Antibody Mutants Against a NUDIX Family Hydrolase

The target was a NUDIX family hydrolase from Cyclobacteriaceae: MEFDKLIKILKSGLEHPLPGKDAQLIMSPQPVDPKRFLTRESGSHRQGAVLIMLYPDQGQAFFPLIKRPVYEGAHSGQIALPGGKKEKEDPNLIHTALREASEEVGIVPETVEVLGTLTDLYISASNFLVTPVIGISHIKPDFVPEEKEVDRIIQTTIGQLTDPTFRKRKNLELSKNFSLDTPYFEVEKEMVWGATAMILGEFLQILENGKQI

The starting binder was an antibody Fv: VH: DVQLQESGPSLVKPSQTLSLTCSVTGDSVTRLSWSWIRKFPGNRLEYMGYVNPYLYLLYNPSLKSRISITRDTSKNQYYLDLNSVTTEDTATYYCANTLNGYWGQGTLVTVSA VL: DIVLTQSPATLSVTPGNSVSLSCRASQSFTNYLHWYQQKSHESPRLLIKFLNQLLSGIPSRFSGSGSGTDFTLSINSVETEDFGMYFCQQLSHRQYTFGGGTKLEIK

Backbone model:
């Protein structure tokens, strides 16, 4: 998709009410555990932020995803948006998203125009509330992956998310007695699922809303 | 049009704190990133740091232990504090938004006993 | 740290001639380079941002180019108002640094 056209569509879509949880759930693993969404614990959840940062390359729109390094443990090798945990020194979650993106992929926060935030996503397994941040850069970043957190950076297009031949489902065995049936996006033969796919699902719906005049 | 104006002392004694104010007109101090840059005798420029609209701070690592950049939205101003100055901090100090090309006139600060 | 080395330190030119000013980086980057002009008793003036984007109001005789570690500011047909100091600045690799400058003076 042409970058200037995408930006107009995105800004228009963000003038509508956010699509919210319903749009996120389209990309949710199944079965959805209804008790996960009952995490009305006394507001002691952990806070984090991720960044969807759109940028041009030869007039086409991209955004970065990262592949986490492979290691012994959960979430090894997963595909994520740049982002991380809110630190004590962060004055807000937009700052968290920009700081983590700068640390992980080398973006220059001064060059990022923040357009807003998307619907918070609660992750009951880790007690995290994640705020997605949407921003744009009018120039392609000089990406510098942080070796401990990033195996590689994937320069992703909107078409890679919208093409039905790359929207798939898979049964994931997460432990000996626990598996999920999950939708995912296939991007450069990588599986984008879980929280990242749910966030991108809302993002795609915002773009659809922005195409309406 | 956006205009920037530095103000503060022209003479500071060694070991004291150098404090400068930048007054911004024509735009809100909360909308753009705002920098401090200094020019030493001999025409060497040094980027000192900036604050962005979301309070992200970047400081030159060589100054990180001594520098503070803050802003006041009610006065539409931002500030530089540089602690424990020496004669090597003698320079012309500029406030700026470099990406849009907005610069103050600069203020010469001499550090001398 | 990224070090920017500008050469020559001084460049003497007759008005009407064309010149090129060099900025060489200790590490490679692509787009995050700015060029400034500073005349005596004036503030720095941004000429070019992000390698080759000319700011509004800057004459088209100025242009920027380069890649990797080698970057150039070109001035076609130098005019008398062009004399002064020229600085490159980079803002890549989580750092902001300036070059040492080139003085452009009348021959």
């Amino acid at each position: 998709m042409e970058f200037d056209k995408l930006i107009k569509i995105l800004k228009s879509g963000l003038e509508h009410p956010l699509p919210g949880k319903d749009a996120q759930l389209i990309m949710s693993p199944q079965p959805v555990d209804p008790k996960r969404f009952l995490t009305r614990e006394s507001g002691s959840h952990r806070q984090g932020a991720v960044l969807i940062m759109l940028y041009p390359d030869q007039g086409q729109a991209f955004f970065p995803l990262i592949k986490r390094p492979v290691y012994e443990g959960a979430h090894s090798g997963q595909i994520a948006l740049p982002g991380g945990k809110k630190e004590k020194e962060d004055p807000n979650l937009i700052h968290t998203a920009l700081r983590e993106a700068s640390e992980e992929v080398g973006i220059v926060p001064e060059t990022v125009e923040v357009l807003g935030t998307l619907t918070d996503l609660y992750i009951s397994a880790s007690n995290f509330l994640v705020t997605p941040v949407i921003g744009i850069s009018h120039i392609k970043p000089d990406f510098v992956p942080e070796e401990k957190e990033v195996d590689r950076i994937i320069q992703t297009t909107i078409g890679q998310l919208t093409d039905p031949t790359f929207r798939k489902r898979k049964n994931l065995e997460l432990s000996k007695n626990f598996s999920l049936d999950t939708p995912y996006f296939e991007v450069e033969k990588e599986m984008v699922w879980g929280a990242t796919a749910m966030i991108l699902g809302e993002f795609l719906q915002i773009l659809e809303n922005g195409k309406q005049i | 049009d956006v205009q920037l104006q530095e103000s503060g002392p022209s003479l500071v004694k060694p070991s004291q704190t150098l404090s400068l104010t930048c007054s911004v007109t024509g735009d809100s101090v909360t909308r753009l990133s705002w920098s401090w840059i200094r020019k030493f005798p001999g025409n060497r420029l040094e980027y000192m740091g900036y604050v962005n609209p979301y309070l992200y701070l970047l400081y030159n690592p060589s100054l990180k232990s001594r520098i503070s950049i803050t802003r006041d939205t009610s006065k539409n101003q931002y500030y530089l504090d540089l602690n424990s100055v020496t004669t090597e901090d003698t320079a012309t100090y500029y406030c700026a938004n470099t990406l849009n090309g907005y610069w103050g006139q600069g203020t010469l600060v001499t550090v001398s006993a | 740290d990224i070090v920017l080395t500008q050469s020559p330190a001084t460049l003497s030119v007759t008005p009407g001639n064309s010149v090129s000013l060099s900025c060489r980086a200790s590490q490679s980057f692509t787009n995050y380079l700015h060029w400034y002009q500073q005349k005596s008793h004036e503030s720095p003036r941004l000429l070019i941002k992000f390698l080759n984007q000319l700011l509004s109001g800057i004459p088209s005789r100025f242009s920027g180019s380069g890649s990797g570690t080698d970057f150039t500011l070109s001035i076609n047909s130098v005019e008398t108002e062009d004399f002064g100091m020229y600085f490159c600045q980079q803002l890549s690799h989580r750092q902001y640094t300036f070059g040492g400058g080139t003085k452009l003076e009348i021959k």

Residues marked HC or LC belong to the antibody's heavy or light chain, numbered sequentially along each. All structures and binding outcomes here were computed, and none was measured.

The site combined helical stretches of the target, between Ile94 and Thr111, with loop residues including Pro91, Asn92, Val108 and Ile139 to Asp142. At the start, HC CDR-H2 lay against the region around target Ile94 and His95, while LC CDR-L1 and CDR-L2 covered target Ile139. Both chains met at target Glu110. Each mutant was made from, and compared with, the best design so far, called the working design.

Mutant 1. HC Tyr54Glu and HC Leu55Gln changed neighbours in CDR-H2. HC Tyr54 had packed against target Ile94 and Val114, with a backbone hydrogen bond to target Asn92, and HC Leu55 had rested on target Pro91. Binding-wise, the variant was predicted to be severely impaired, and it was dropped. No reliable pose emerged. Polar groups probably suited these nonpolar contacts poorly, though the two mutations could not be separated.

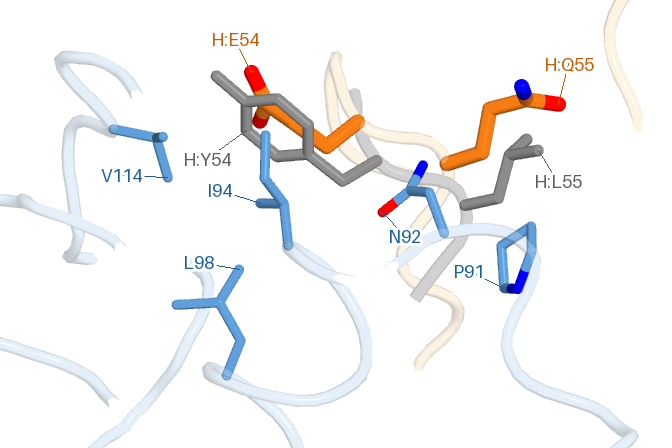
HC Tyr54Glu and HC Leu55Gln near target Pro91, Asn92, Ile94 and Val114, with old side chains in gray, new ones in orange and target residues in blue. Dashes in these pictures mark polar contacts in a single prediction; a bond that most other predictions lack is treated as absent in the text.

Mutant 2. LC Phe50Leu was paired with LC Ser92Arg. LC Phe50, in CDR-L2, had lain against target Thr111 and Ile139, whereas LC Ser92, in CDR-L3, had only grazed target Asp142. Following these mutations, the target was expected to be bound far worse than by the working design, which was kept. The antibody could not be placed with confidence. Losing the ring, adding a bulky arginine, or both might have been responsible.

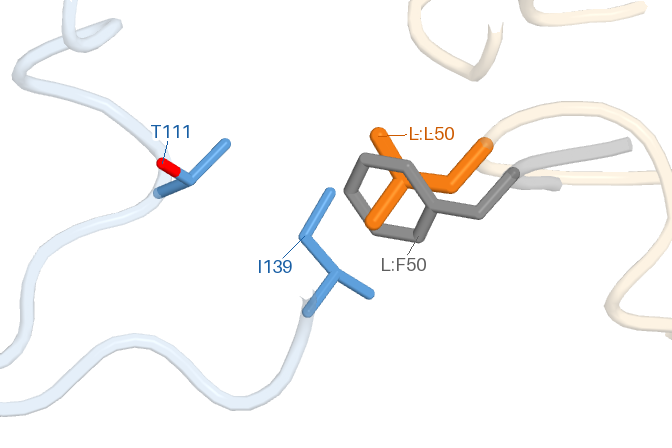
LC Phe50Leu with target Thr111 and Ile139.

Mutant 3. LC Tyr96Phe removed the hydroxyl from a CDR-L3 residue that had hydrogen-bonded to target Glu110. The predicted consequence for complex formation was a loss, and the tyrosine stayed. The modelled pose was uncertain. Since phenylalanine keeps the ring but cannot donate to a carboxylate, the hydrogen bond was probably what mattered.

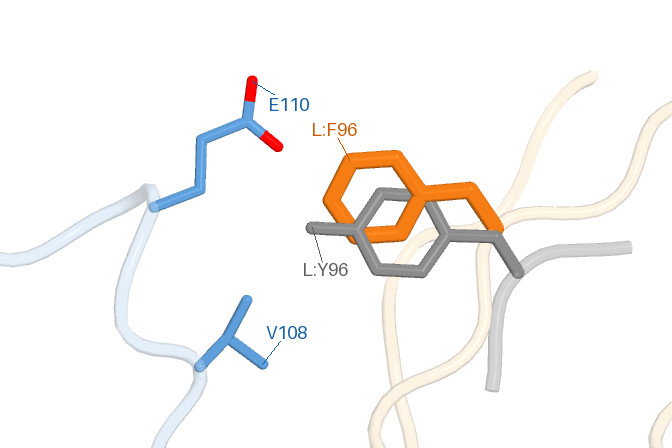
LC Tyr96Phe with target Val108 and Glu110.

Mutant 4. LC Arg94Tyr and LC Tyr96Met both altered CDR-L3. LC Arg94 had hydrogen-bonded to the backbone of target Ser102 and Glu103 and leaned on the latter, while LC Tyr96 had bonded to target Glu110. The pair was worth a look because it greatly impaired predicted binding, and it was not kept. There was no dependable pose. Methionine again left target Glu110 without this donor, and losing the arginine may have added to the cost.

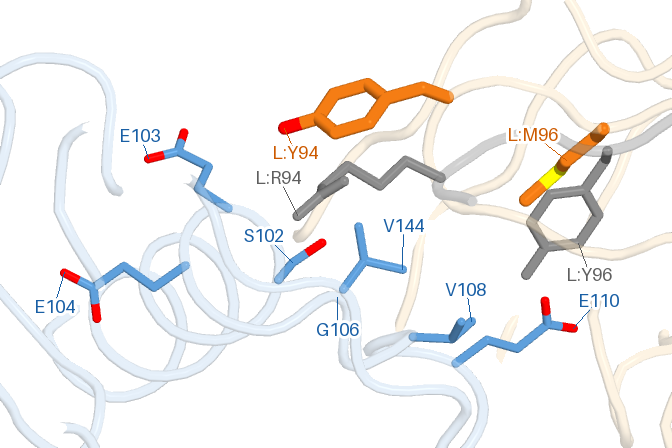
LC Arg94Tyr and LC Tyr96Met with target Ser102, Glu103, Val108 and Glu110.

Mutant 5. HC Tyr50Asp replaced a CDR-H2 ring that had packed against target Glu110. It appeared to impair modelled binding severely and was discarded. No convincing complex was found. Aspartate would both remove the packing surface and bring a negative charge toward the glutamate, and either could explain the result.

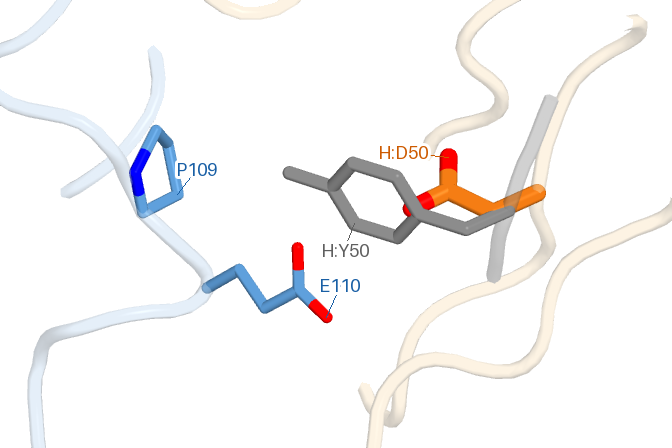
HC Tyr50Asp, laid onto the earlier design's pose, with target Pro109 and Glu110.

Mutant 6. HC Tyr54Gln changed, on its own, the residue that had touched target Asn92, Ile94 and Val114. In predicted binding the variant was impaired, so the working design stood. Its placement was unreliable. A long polar side chain may have been a poor neighbour for the target's isoleucine and valine, as was also suspected in mutant 1.

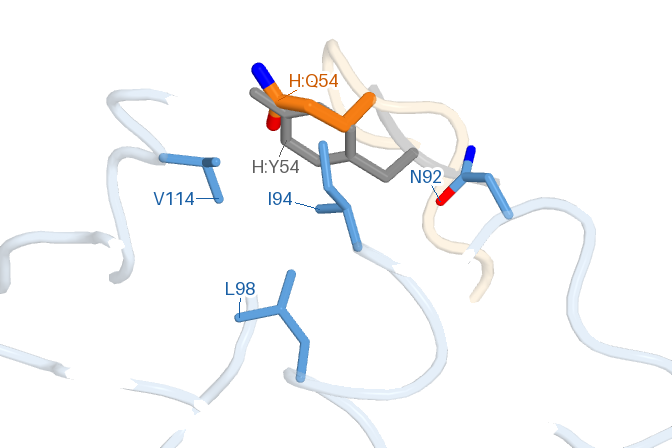
HC Tyr54Gln with target Asn92, Ile94, Leu98 and Val114.

Mutant 7. LC Leu33Phe enlarged a CDR-L1 residue that had no consistent contact with the target. Following this mutation, the target was predicted to be bound far better, and the mutant became the working design. LC Phe33 made no steady contact either, but its neighbours gained some. LC Phe29 now packed against target Asp142, while LC Asn31 and LC Tyr32 hydrogen-bonded to the backbone of target Lys140 and Val108, respectively. The larger side chain probably acted from within the antibody, settling the loop in a shape that fitted the target.

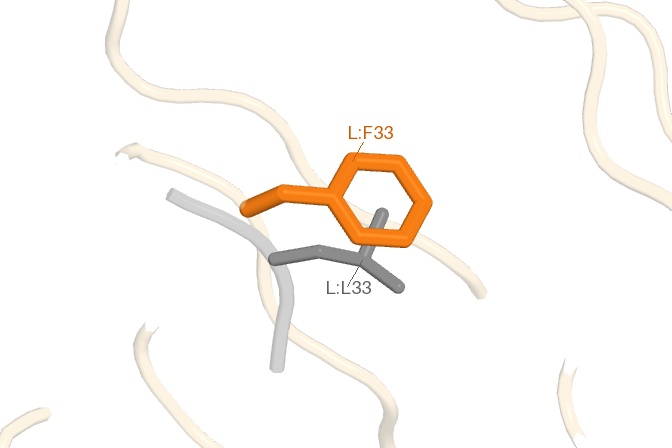
LC Leu33Phe, with no target residue near enough to be drawn.

Mutant 8. LC Phe50Leu, now alone, replaced the ring that had covered target Thr111 and Ile139. The computed effect on complex formation was a large loss, and the phenylalanine was retained. No trustworthy pose resulted. Leucine is also hydrophobic, so the position seemed to need the broad, flat face of a ring. This mutation might have sufficed to explain mutant 2.

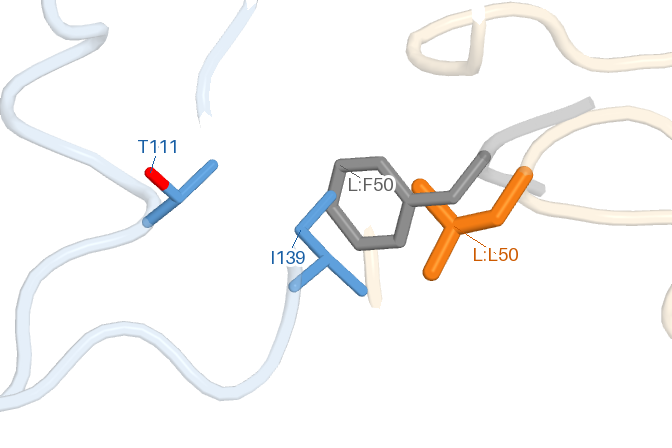
LC Phe50Leu as a single mutation, with target Thr111 and Ile139.

Mutant 9. HC Tyr56Gln was combined with HC Thr98His. HC Tyr56, in CDR-H2, had lain across target His95, Arg99 and Pro109, while HC Thr98, in CDR-H3, had merely brushed target Glu110. The combination was notable for sharply impairing predicted binding, and it was set aside. The pose could not be established. Loss of the tyrosine's broad packing was a plausible cause, but so was crowding by the histidine.

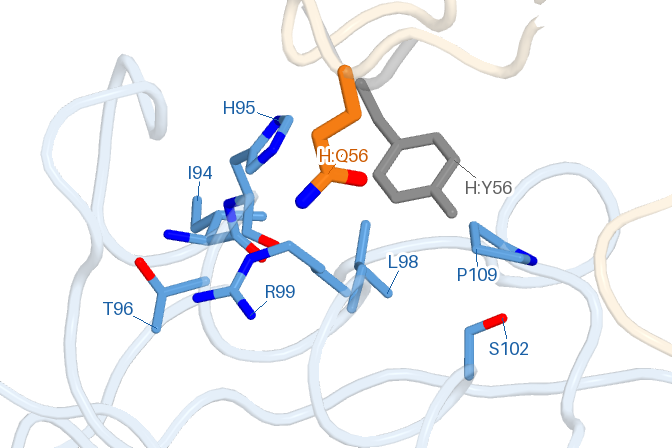
HC Tyr56Gln, laid onto the earlier design's pose, with target His95, Leu98, Arg99 and Pro109.

Mutant 10. HC Tyr54Val and HC Tyr56Ser replaced one ring that had packed on target Ile94 and Val114 and another that had covered target His95, Arg99 and Pro109. They appeared to weaken modelled binding greatly, and neither was carried forward. Again no firm pose emerged. Sharing the loss of HC Tyr56 with mutant 9 made that ring a suspect, although neither mutant isolated it.

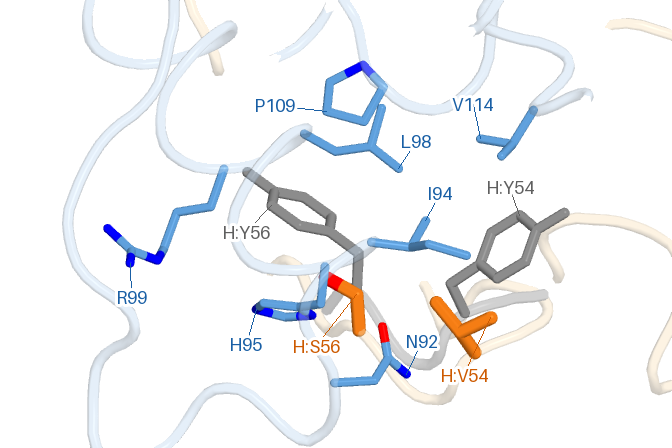
HC Tyr54Val and HC Tyr56Ser, laid onto the earlier design's pose, with target Ile94, His95, Arg99, Pro109 and Val114.

Mutant 11. LC Arg94Val shortened a residue that, in the working design, had hydrogen-bonded to the backbone of target Ser102, Glu103 and Val144 and packed against the last two. Binding-wise, the variant was computed to be badly impaired, and the arginine stayed. Its pose was left in doubt. Valine lacks arginine's reach and side-chain donors, though its branched shape might also have disturbed CDR-L3.

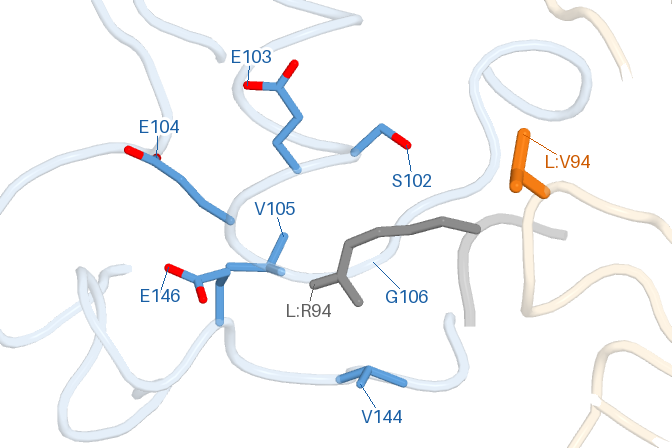
LC Arg94Val, laid onto the earlier design's pose, with target Ser102, Glu103 and Val144.

Mutant 12. HC Tyr54Ala cut back to a methyl group the side chain that had packed against target Ile94 and Val114. With this mutation, the target was expected to be bound better than by the working design, which the mutant replaced. HC Ala54 kept the backbone hydrogen bond to target Asn92 and the contact with Ile94, but no longer reached Val114. Elsewhere, LC His93 gained packing on target Ser102 and Gly106, while LC Arg94 lost its contacts with target Ser102 and Glu103. The ring was thus dispensable, and a small nonpolar residue perhaps let the antibody settle differently. The arginine's lost contacts also suggested that those bonds were not the whole explanation for mutant 11.

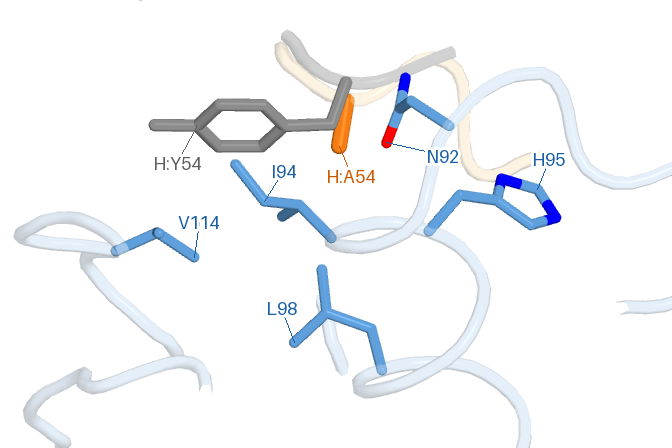
HC Tyr54Ala with target Asn92, Ile94 and Val114.

Mutant 13. LC Phe50Tyr added a hydroxyl to the ring lying on target Thr111 and Ile139. It made essentially no difference to predicted complex formation and was not adopted. The tyrosine packed against the same residues. Set beside the leucine in mutant 8, this suggested that the ring did the work and the hydroxyl was simply tolerated.

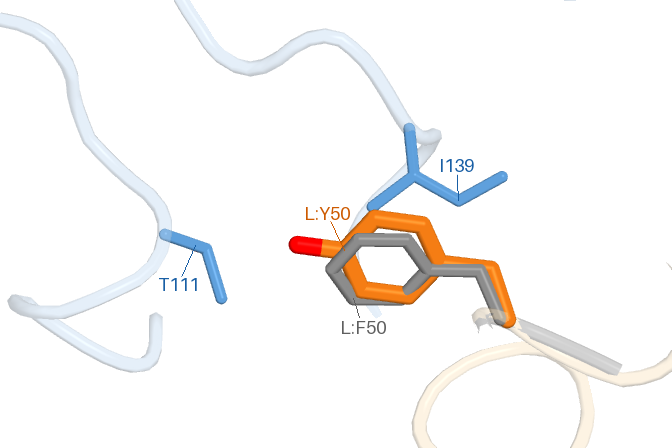
LC Phe50Tyr with target Thr111 and Ile139.

Mutant 14. HC Asn52Asp put a charge on a CDR-H2 residue that had lightly touched target Leu98 and Pro109. It deserved attention because it impaired predicted binding, and the asparagine was kept. HC Asp52 only skimmed target His95. LC His93 lost its packing on target Ser102 and Gly106, while LC Arg94 gained hydrogen bonds to the backbone of target Ser102, Glu103 and Val144. A carboxylate may have been unwelcome beside the nonpolar patch, shifting the pose, and the new bonds evidently did not compensate.

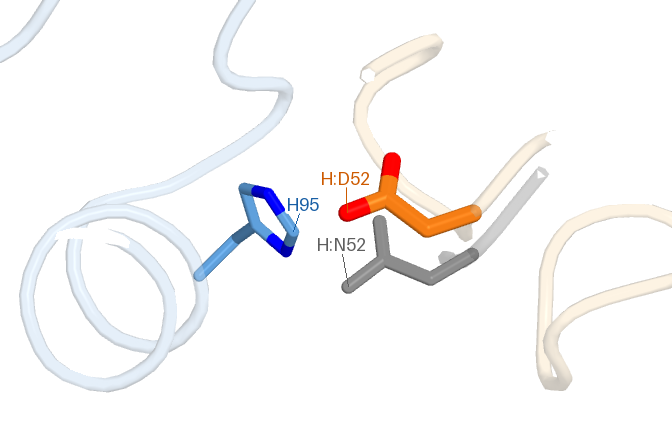
HC Asn52Asp with target His95, the earlier binder laid onto the new pose.

Mutant 15. LC Thr30Glu was paired with LC His93Pro. LC Thr30, in CDR-L1, had made a backbone hydrogen bond to target Asp142, and LC His93, in CDR-L3, had packed against target Ser102, Gly106 and Val144. Together they appeared to improve modelled binding, and both were carried forward. LC Glu30 preserved the backbone bond but brought a like charge close to the aspartate. LC Pro93 touched only target Gly106, and HC Tyr56 gained packing on target Leu98. Proline may have stiffened the loop, but the contacts did not clearly explain the gain, and neither mutation was tested alone.

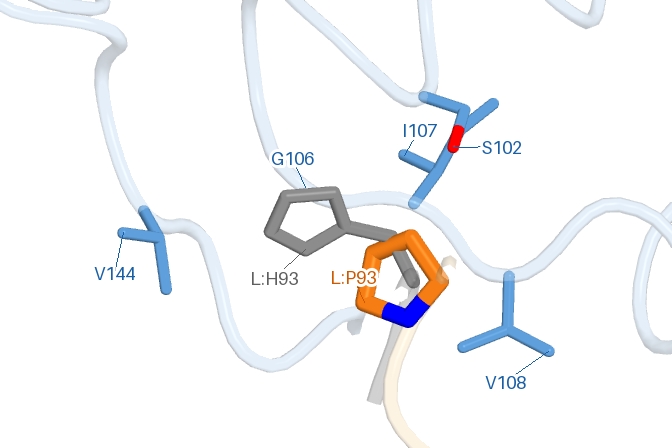
LC His93Pro with target Ser102, Gly106 and Val144.

Mutant 15 was the best design overall, carrying HC Tyr54Ala, LC Thr30Glu, LC Leu33Phe and LC His93Pro. It was predicted to bind far better than the starting antibody, with a confidently modelled interface.

Its sequence was: VH: DVQLQESGPSLVKPSQTLSLTCSVTGDSVTRLSWSWIRKFPGNRLEYMGYVNPALYLLYNPSLKSRISITRDTSKNQYYLDLNSVTTEDTATYYCANTLNGYWGQGTLVTVSA VL: DIVLTQSPATLSVTPGNSVSLSCRASQSFENYFHWYQQKSHESPRLLIKFLNQLLSGIPSRFSGSGSGTDFTLSINSVETEDFGMYFCQQLSPRQYTFGGGTKLEIK

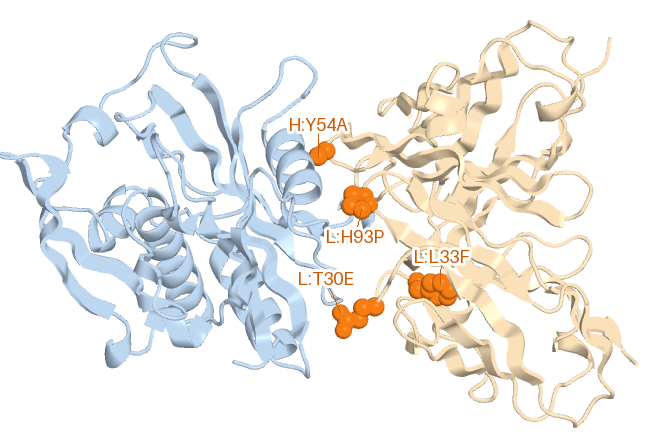
The whole final complex, with the target in pale blue, the antibody in pale orange and side chains that differ from the start as orange spheres.

For this target, the predictions favored surrounding Glu110 with tyrosines, with a hydroxyl donor at LC 96 and a ring rather than an acid at HC 50. Over target Thr111 and Ile139 they favored phenylalanine or tyrosine at LC 50, but not leucine. HC Tyr56 seemed worth keeping across target His95, Leu98, Arg99 and Pro109, although it was only ever changed alongside another residue. Beside target Ile94, the favored choice at HC 54 was alanine, which kept the backbone bond to target Asn92.

Away from direct contact, the predictions favored phenylalanine at LC 33, probably to position CDR-L1 against target Val108 and Lys140 to Asp142. LC Glu30 and LC Pro93 were supported only as a pair. Long polar side chains at HC 54 and aspartate at HC 52 were disfavored, as was valine in place of LC Arg94, even though that arginine was not among the final design's main contacts.